The target was a YdhG-like domain-containing protein: MMKEGRSGVPKDIDEYLATVPVEARVALEKLRRTIRSAAPVAVEGISYRMPSFKYLGPLVAFAAFKGHCSFFPMSAAVVESHREELERYSTSKGTIRFPPDKPLPVALVRRIVMERIRENEAKAAARLRRRPVSTVHGSKSGH

The starting design was a 63-residue minibinder: DDEEEDEAELRDEIEFFEILADAFVADGGGEEAIEMFLEMLEDFLEILADFLRRLAARRRRRQ

Folding the sequences together gives this model.
């Protein structure tokens, strides 16, 4: 009942974090700061009722669950490429779980975020290369 | 080409929702996790409906 604000959707990450237990809030605030440091141009907000960051599409997200926190790199390839460093954590496709008292190392989070930035940039660039040249001489270029 | 942008956005959105849904199914415990998942599903279905409406409108204009 009191878990969420109006309509049950937090307006921003501050509102979301106000609803989680203090241990998770501290851990997720640290994660939030690390993400912002690694991706200062990314826009933070709420998607699917949880904290998210966007840069050329979905970038990363995080949430609190009962008993743990999750960091969502949103890339199975990125999670797999860090398998050795993530050995101590529970993972699945696009998801890294951590207890609030064992936060992810700052350097690891930064590397993951930067890889996600590069993946999104490469995807955007590939979409442009696949398109026909859209400039039409004569009729549109009245420049 | 506008249709290609909408399709790319939709693919990104589907991947995002799939990752989040998987996390809620795997990590959720009991009735409250199911309720939160259903709320997320409602949000996703509204997003999908909006994309489909935009796609249909564009295709009608191209006819």
């Amino acid at each position: 009942m009191m878990k969420e604000g109006r309509s049950g959707v937090p307006k921003d990450i501050d509102e979301y974090l106000a609803t989680v237990p203090v241990e998770a809030r501290v851990a997720l605030e640290k994660l939030r700061r690390t993400i912002r440091s690694a991706a200062p141009v990314a826009v933070e907000g709420i998607s699917y009722r949880m904290p998210s960051f966007k840069y050329l599409g979905p970038l990363v997200a995080f949430a609190a669950f009962k008993g743990h926190c999750s960091f969502f790199p949103m890339s199975a390839a990125v999670v797999e490429s860090h398998r050795e460093e993530l050995e101590r954590y529970s993972t699945s496709k696009g998801t890294i779980r951590f207890p609030p008292d064992k936060p992810l190392p700052v350097a690891l989070v930064r590397r993951i975020v930067m890889e996600r930035i590069r993946e999104n940039e490469a995807k955007a660039a590939a979409r442009l290369r696949r398109r026909p040249v859209s400039t039409v001489h004569g009729s549109k270029s009245g420049h | 080409d506008d249709e290609e942008e909408d399709e790319a956005e939709l693919r990104d959105e589907i991947e995002f929702f799939e990752i989040l849904a998987d996390a809620f199914v795997a990590d959720g415990g009991g009735e409250e996790a199911i309720e939160m998942f259903l709320e997320m599903l409602e949000d996703f279905l509204e997003i999908l409906a909006d994309f489909l409406r935009r796609l249909a409108a564009r295709r009608r204009r191209r006819q």

The site was built around a sheet and its loops, where target Y48, M50, P58, F65, F72 and M74 offered a largely hydrophobic surface, bordered by basic R49, R97, K123 and R127. The binder laid helix 1 across this surface, while helix 2 met Y48 and R49. All structures and binding outcomes here were computed, and none was tested experimentally.

## Step 1: R11E/A26G/D27M

R11E/A26G/D27M gave a better predicted binder. Binder R11 had lacked a steady partner, whereas E11 formed a salt bridge with target R127, and neighboring E15 gained one with K123. M27 gave up the aspartate's polar bonds to target H68 and R97 but still lay against F65 and H68. Position 26 remained peripheral. Better charge matching plausibly helped, though no edit was isolated. All three were carried into the current lead.

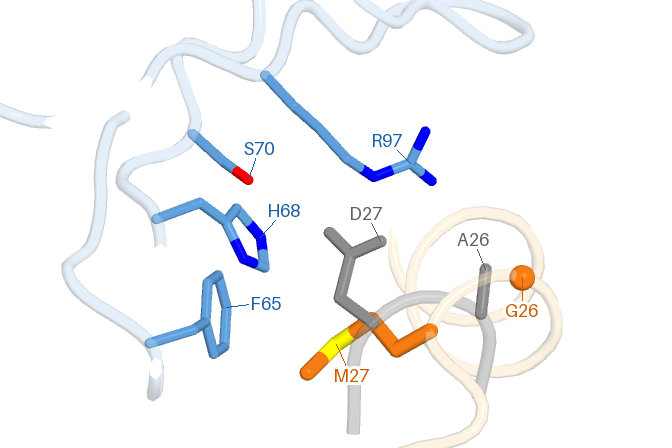
D27M and A26G near target F65, H68 and R97, with old side chains gray, new ones orange and target residues blue. Dashes in these pictures mark polar contacts in a single prediction; the text goes by what most predictions agree on, which may be fewer bonds.

## Step 2: D12S/A23N

Predicted affinity was lower with D12S/A23N. Serine kept the contact with target P58 but lost the aspartate's salt bridges to K123 and R127, and binder E11 also let go of R127. N23 met target F72 and hydrogen-bonded to R97. The lost charge pairing seemed the likelier cause, and the edits were dropped.

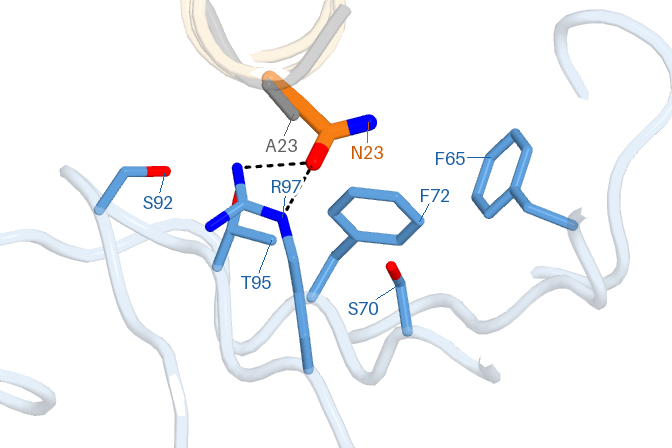
A23N beside target F72, T95 and R97.

## Step 3: D1M/E39Q/D43I

D1M/E39Q/D43I left predicted affinity about the same and was not kept. Binder Q39 and I43 both lost their salt bridges to target R49 but stayed against it, and I43 also touched Y48. Position 1 had no steady partner either way. These bridges therefore appeared replaceable.

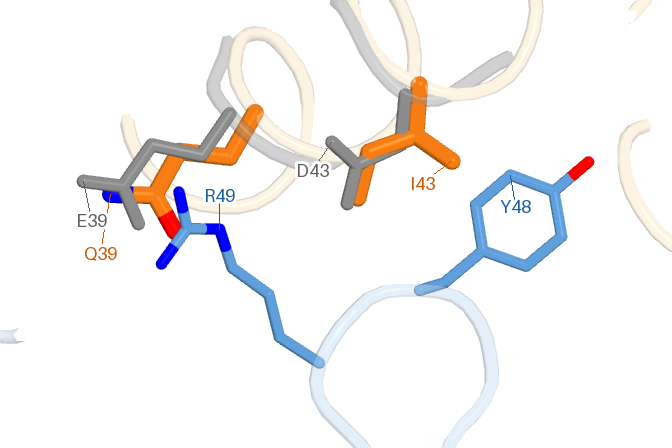
D43I and E39Q beside target Y48 and R49.

## Step 4: F16L/L20N/E32Q

F16L/L20N/E32Q produced a far poorer predicted binder, which could not be placed reliably on the target. Binder F16 had touched target S47, Y48, P58, A61 and M74, and L20 had rested on Y48, M50 and F72, while E32 was marginal. Shrinking one central hydrophobic residue and making the other polar probably undermined the interface.

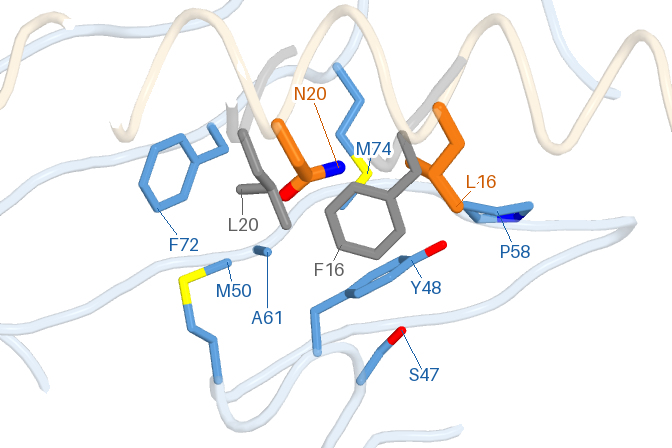
F16L and L20N near target Y48, M50, P58, F72 and M74.

## Step 5: E4A/E13Q

E4A/E13Q was expected to enhance affinity. Binder Q13 hydrogen-bonded to target Y48 just as the glutamate had, and position 4 merely went from grazing P132 to grazing R131. The contacts did not explain the gain, although trimming charge from a very acidic helix may have contributed. Both edits joined the current lead.

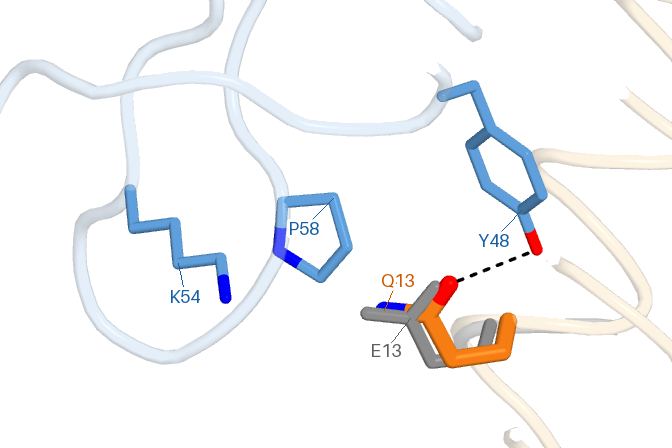
E13Q near target Y48, K54 and P58.

## Step 6: L20P/E39L

With L20P/E39L, predicted affinity fell steeply. Binder P20 kept target M50 but lost Y48 and F72, and L39 touched R49 without a salt bridge. Since removing that bridge had been tolerated in step 3, I suspected the proline, which lacks the backbone NH needed in the middle of a helix.

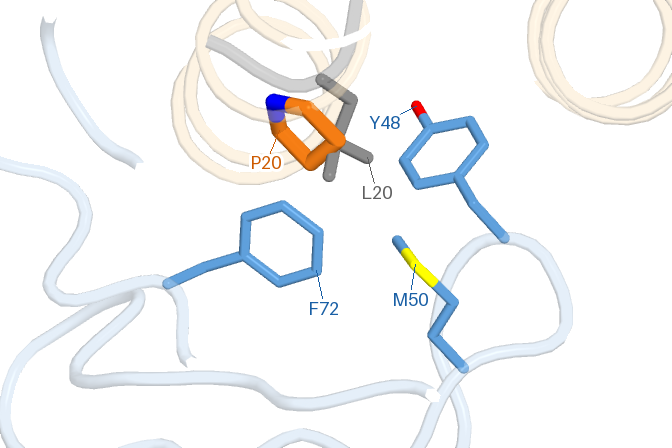
L20P against target Y48, M50 and F72.

## Step 7: L20Y/M36R/M40A

L20Y/M36R/M40A was a comparable predicted binder, so the current lead stood. Binder Y20 kept the leucine's partners and added target M74. R36 stayed against F65 and hydrogen-bonded to the backbone of A64, while A40 largely withdrew from Y48. An aromatic ring could fit at position 20, though gains and losses may have cancelled.

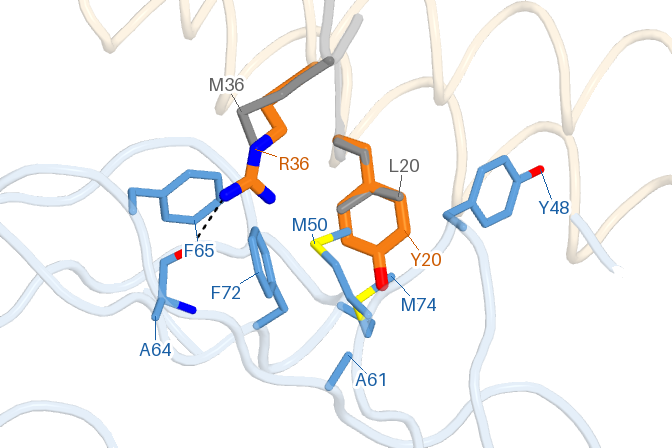
L20Y and M36R near target Y48, M50, A64, F65, F72 and M74.

## Step 8: A8K

A8K alone was expected to reduce affinity sharply. Binder A8 had sat against target R127 and hydrogen-bonded to it through the backbone. Lysine kept the contact but lost that bond, along with the salt bridges from binder E11 and D12 to R127 and from E15 to K123. A long, positive side chain probably crowded and repelled this basic patch.

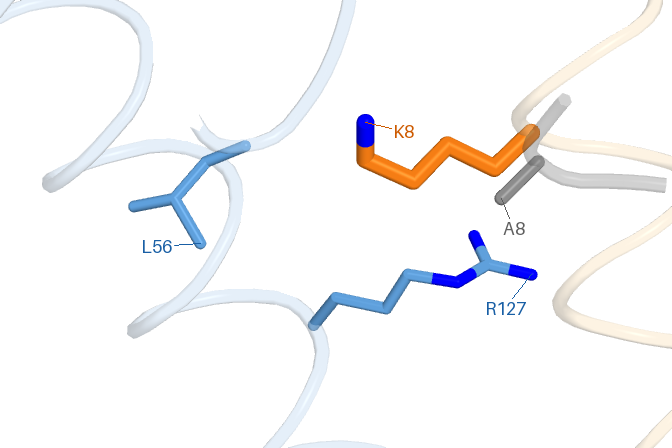
A8K beside target L56 and R127.

## Step 9: I19V

I19V made no appreciable difference to predicted affinity and was not adopted. Valine retained the isoleucine's contact with target G94 and also touched M74, suggesting that a slightly smaller branched side chain sufficed.

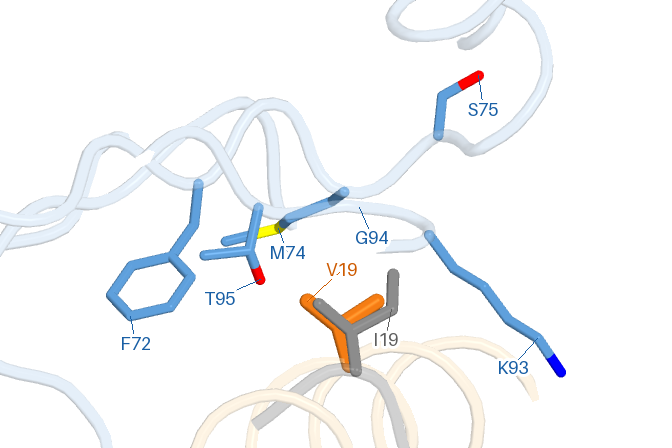
I19V near target M74, K93 and G94.

## Step 10: A4L

Predicted affinity held roughly level with A4L. Leucine rested against target R131, which alanine had only brushed, but added contact at this edge brought no evident benefit. Alanine stayed.

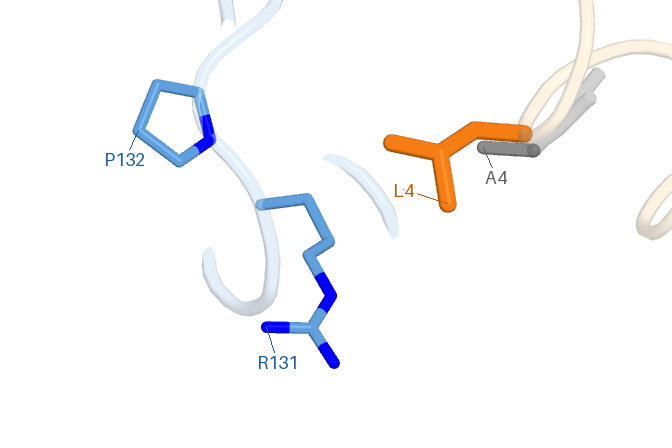
A4L beside target R131 and P132.

## Step 11: A8G/E15V/I19A

A8G/E15V/I19A made a much poorer predicted binder, and the pose shifted. Binder G8 lost target R127, V15 traded the K123 salt bridge for contact with P58, and A19 touched M74 instead of G94. Binder D12 also lost its salt bridges. Disruption of the charged patch was again a plausible cause, perhaps compounded by glycine loosening the helix.

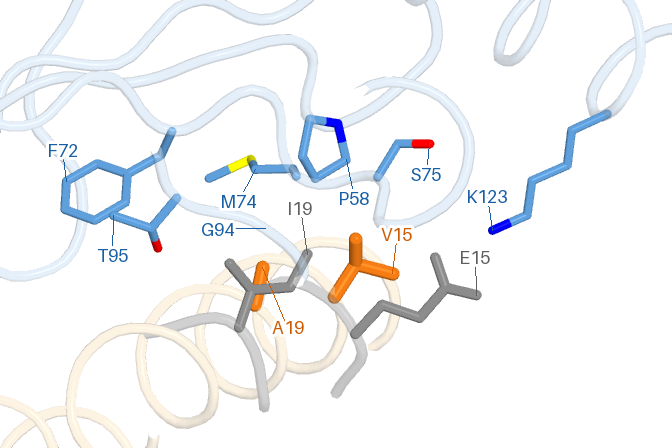
I19A and E15V near target P58, M74, G94 and K123.

## Step 12: D1R/E5A/E11F

Predicted affinity was far lower for D1R/E5A/E11F. None of the new residues held a steady target contact, whereas binder D1 had touched T135, E5 had skimmed R131 and E11 had paired with R127. Losing that salt bridge may have mattered most, though the edits together also made the helix less negative beside a basic surface.

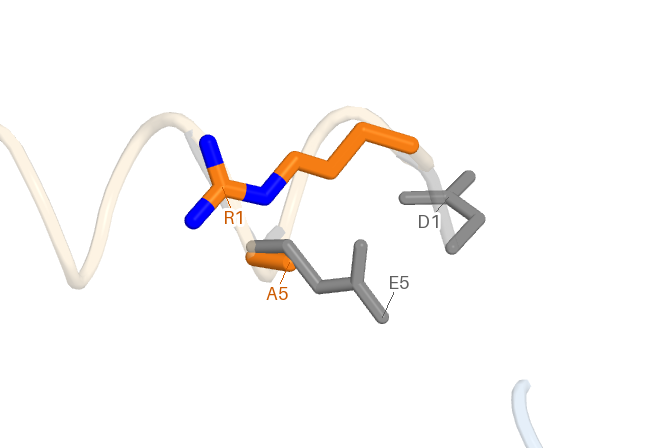
D1R and E5A, with the old binder laid onto the new pose and no target residue near enough to draw.

## Step 13: I47V

I47V yielded an essentially equivalent predicted binder and was left out. The shorter valine scarcely reached target Y48, which isoleucine had contacted, so this outer contact seemed to contribute little.

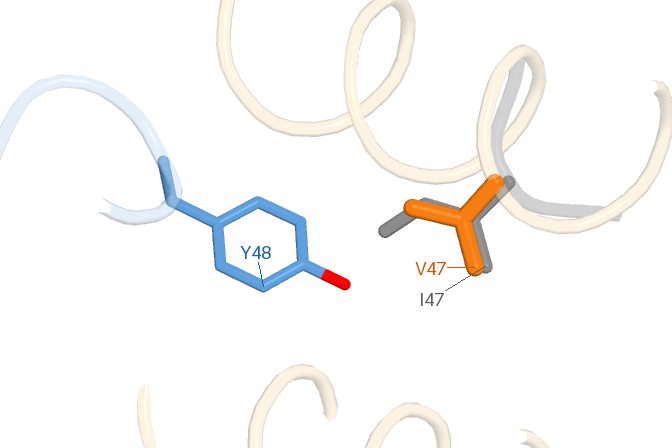
I47V beside target Y48.

## Step 14: F17M/M40E

F17M/M40E was expected to reduce affinity greatly, and no dependable binding mode emerged. Binder F17 and M40 had both lain against target Y48. Alanine at 40 had been tolerated in step 7, so the trouble may have been a charge in this hydrophobic cluster, the loss of the F17 ring, or both.

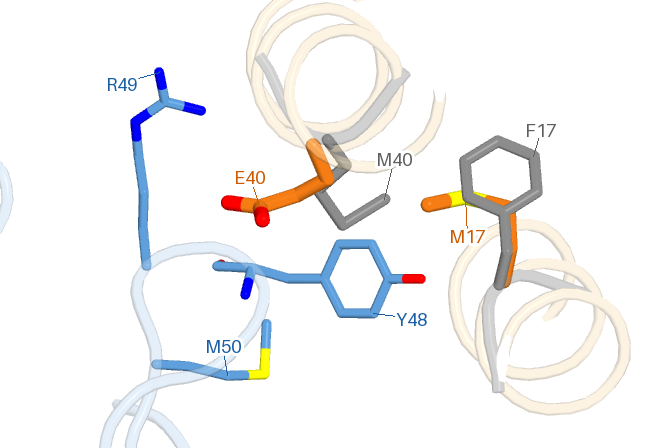
M40E and F17M near target Y48, R49 and M50.

## Step 15: F24Y/D43W

F24Y/D43W was a far poorer predicted binder despite making broader contact. Binder Y24 kept target F65 and added M50. W43 lost the R49 salt bridge but spread over V9, S47, Y48 and R49. The contacts gave no clear explanation, though a poorly accommodated hydroxyl or an oversized indole was possible.

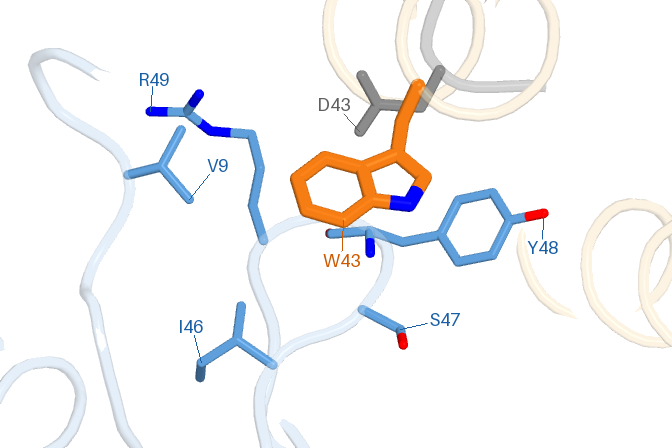
D43W near target V9, S47, Y48 and R49.

## Step 16: M36R

M36R on its own raised predicted affinity and entered the current lead. Like methionine, arginine lay against target F65, but its polar tip added a hydrogen bond to the backbone of A64. That apparently outweighed the lost contacts of binder F16 with A61 and F17 with Y48. It also suggested that L20Y and M40A together had offset this benefit in step 7.

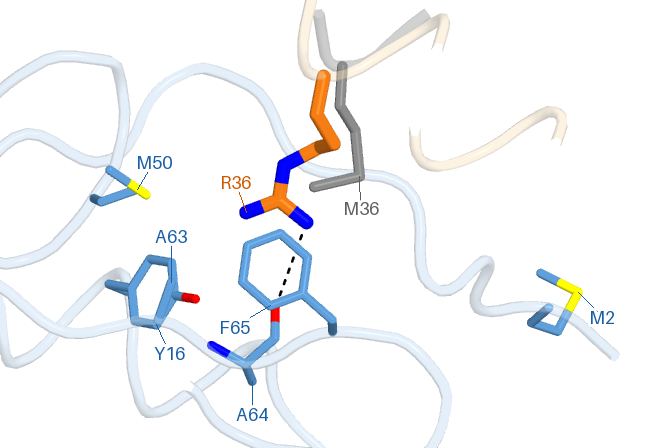
M36R beside target A63, A64 and F65.

## Step 17: I19V

Retried on the current lead, I19V again left predicted affinity practically unchanged. Valine kept target M74 and G94 but lost K93, seemingly at little cost. Isoleucine remained.

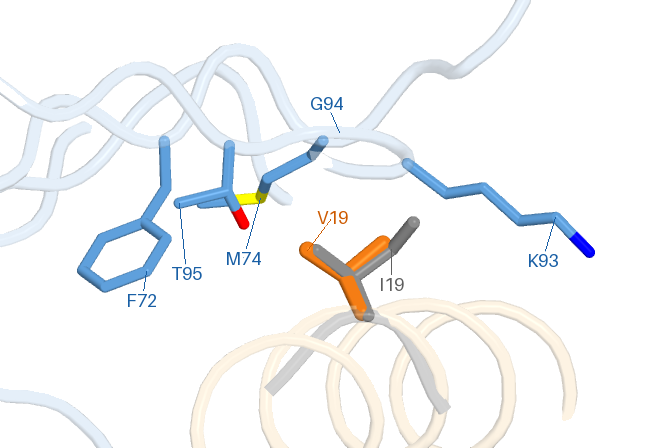
I19V near target M74, K93 and G94.

## Step 18: E39D/D43Y/F44I

E39D/D43Y/F44I lowered predicted affinity and was discarded. Binder D39 preserved the salt bridge to target R49, while Y43 exchanged its own for a hydrogen bond to S47, and E42 lost its bridge too. I44 hardly reached Y48, and I47 lost that contact. Thinner packing around Y48 and weaker pairing with R49 could both have contributed.

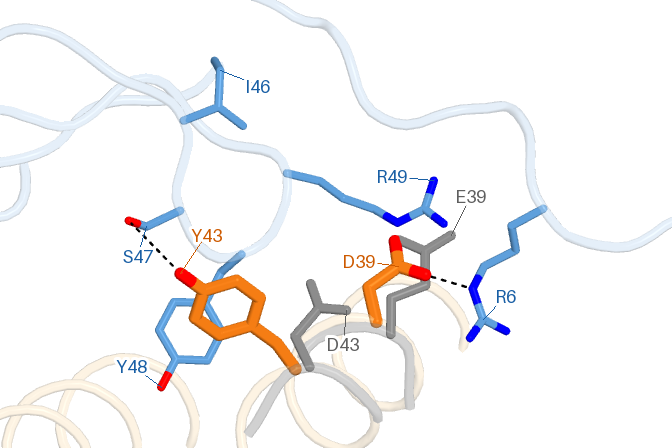
D43Y and E39D near target S47, Y48 and R49.

## What the predictions favor

The best design came from step 16. It carried E4A/R11E/E13Q/A26G/D27M/M36R and was a far better predicted binder than the start, with a confidently modelled interface.

Its sequence was: DDEAEDEAELEDQIEFFEILADAFVGMGGGEEAIERFLEMLEDFLEILADFLRRLAARRRRRQ

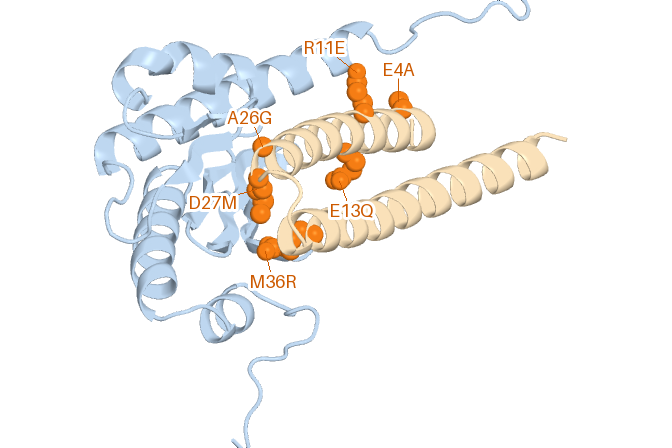
The whole final complex, with the target pale blue, the binder pale orange and side chains that differ from the start as orange spheres.

The predictions favored a hydrophobic center, with binder F16 and L20 covering target Y48, M50, P58, F72 and M74, and nonpolar residues at 17, 40 and 44 around Y48. Isoleucine or valine served at 19. Facing target K123 and R127, they favored acids at binder 11, 12 and 15, with alanine at 8. Around target F65, the preferred arrangement was binder F24, M27 and R36, the arginine adding a backbone hydrogen bond to A64. Binder Q13 supplied a polar partner for Y48, while positions 4 and 47 and the salt bridges to R49 were more forgiving.

The clearest thing to avoid was lysine at binder position 8. The other warnings came from combined edits and were less certain: removing acids opposite the basic patch, shrinking the central aromatics, putting asparagine or proline at 20 or a charge at 40, and placing a bulky aromatic at 43.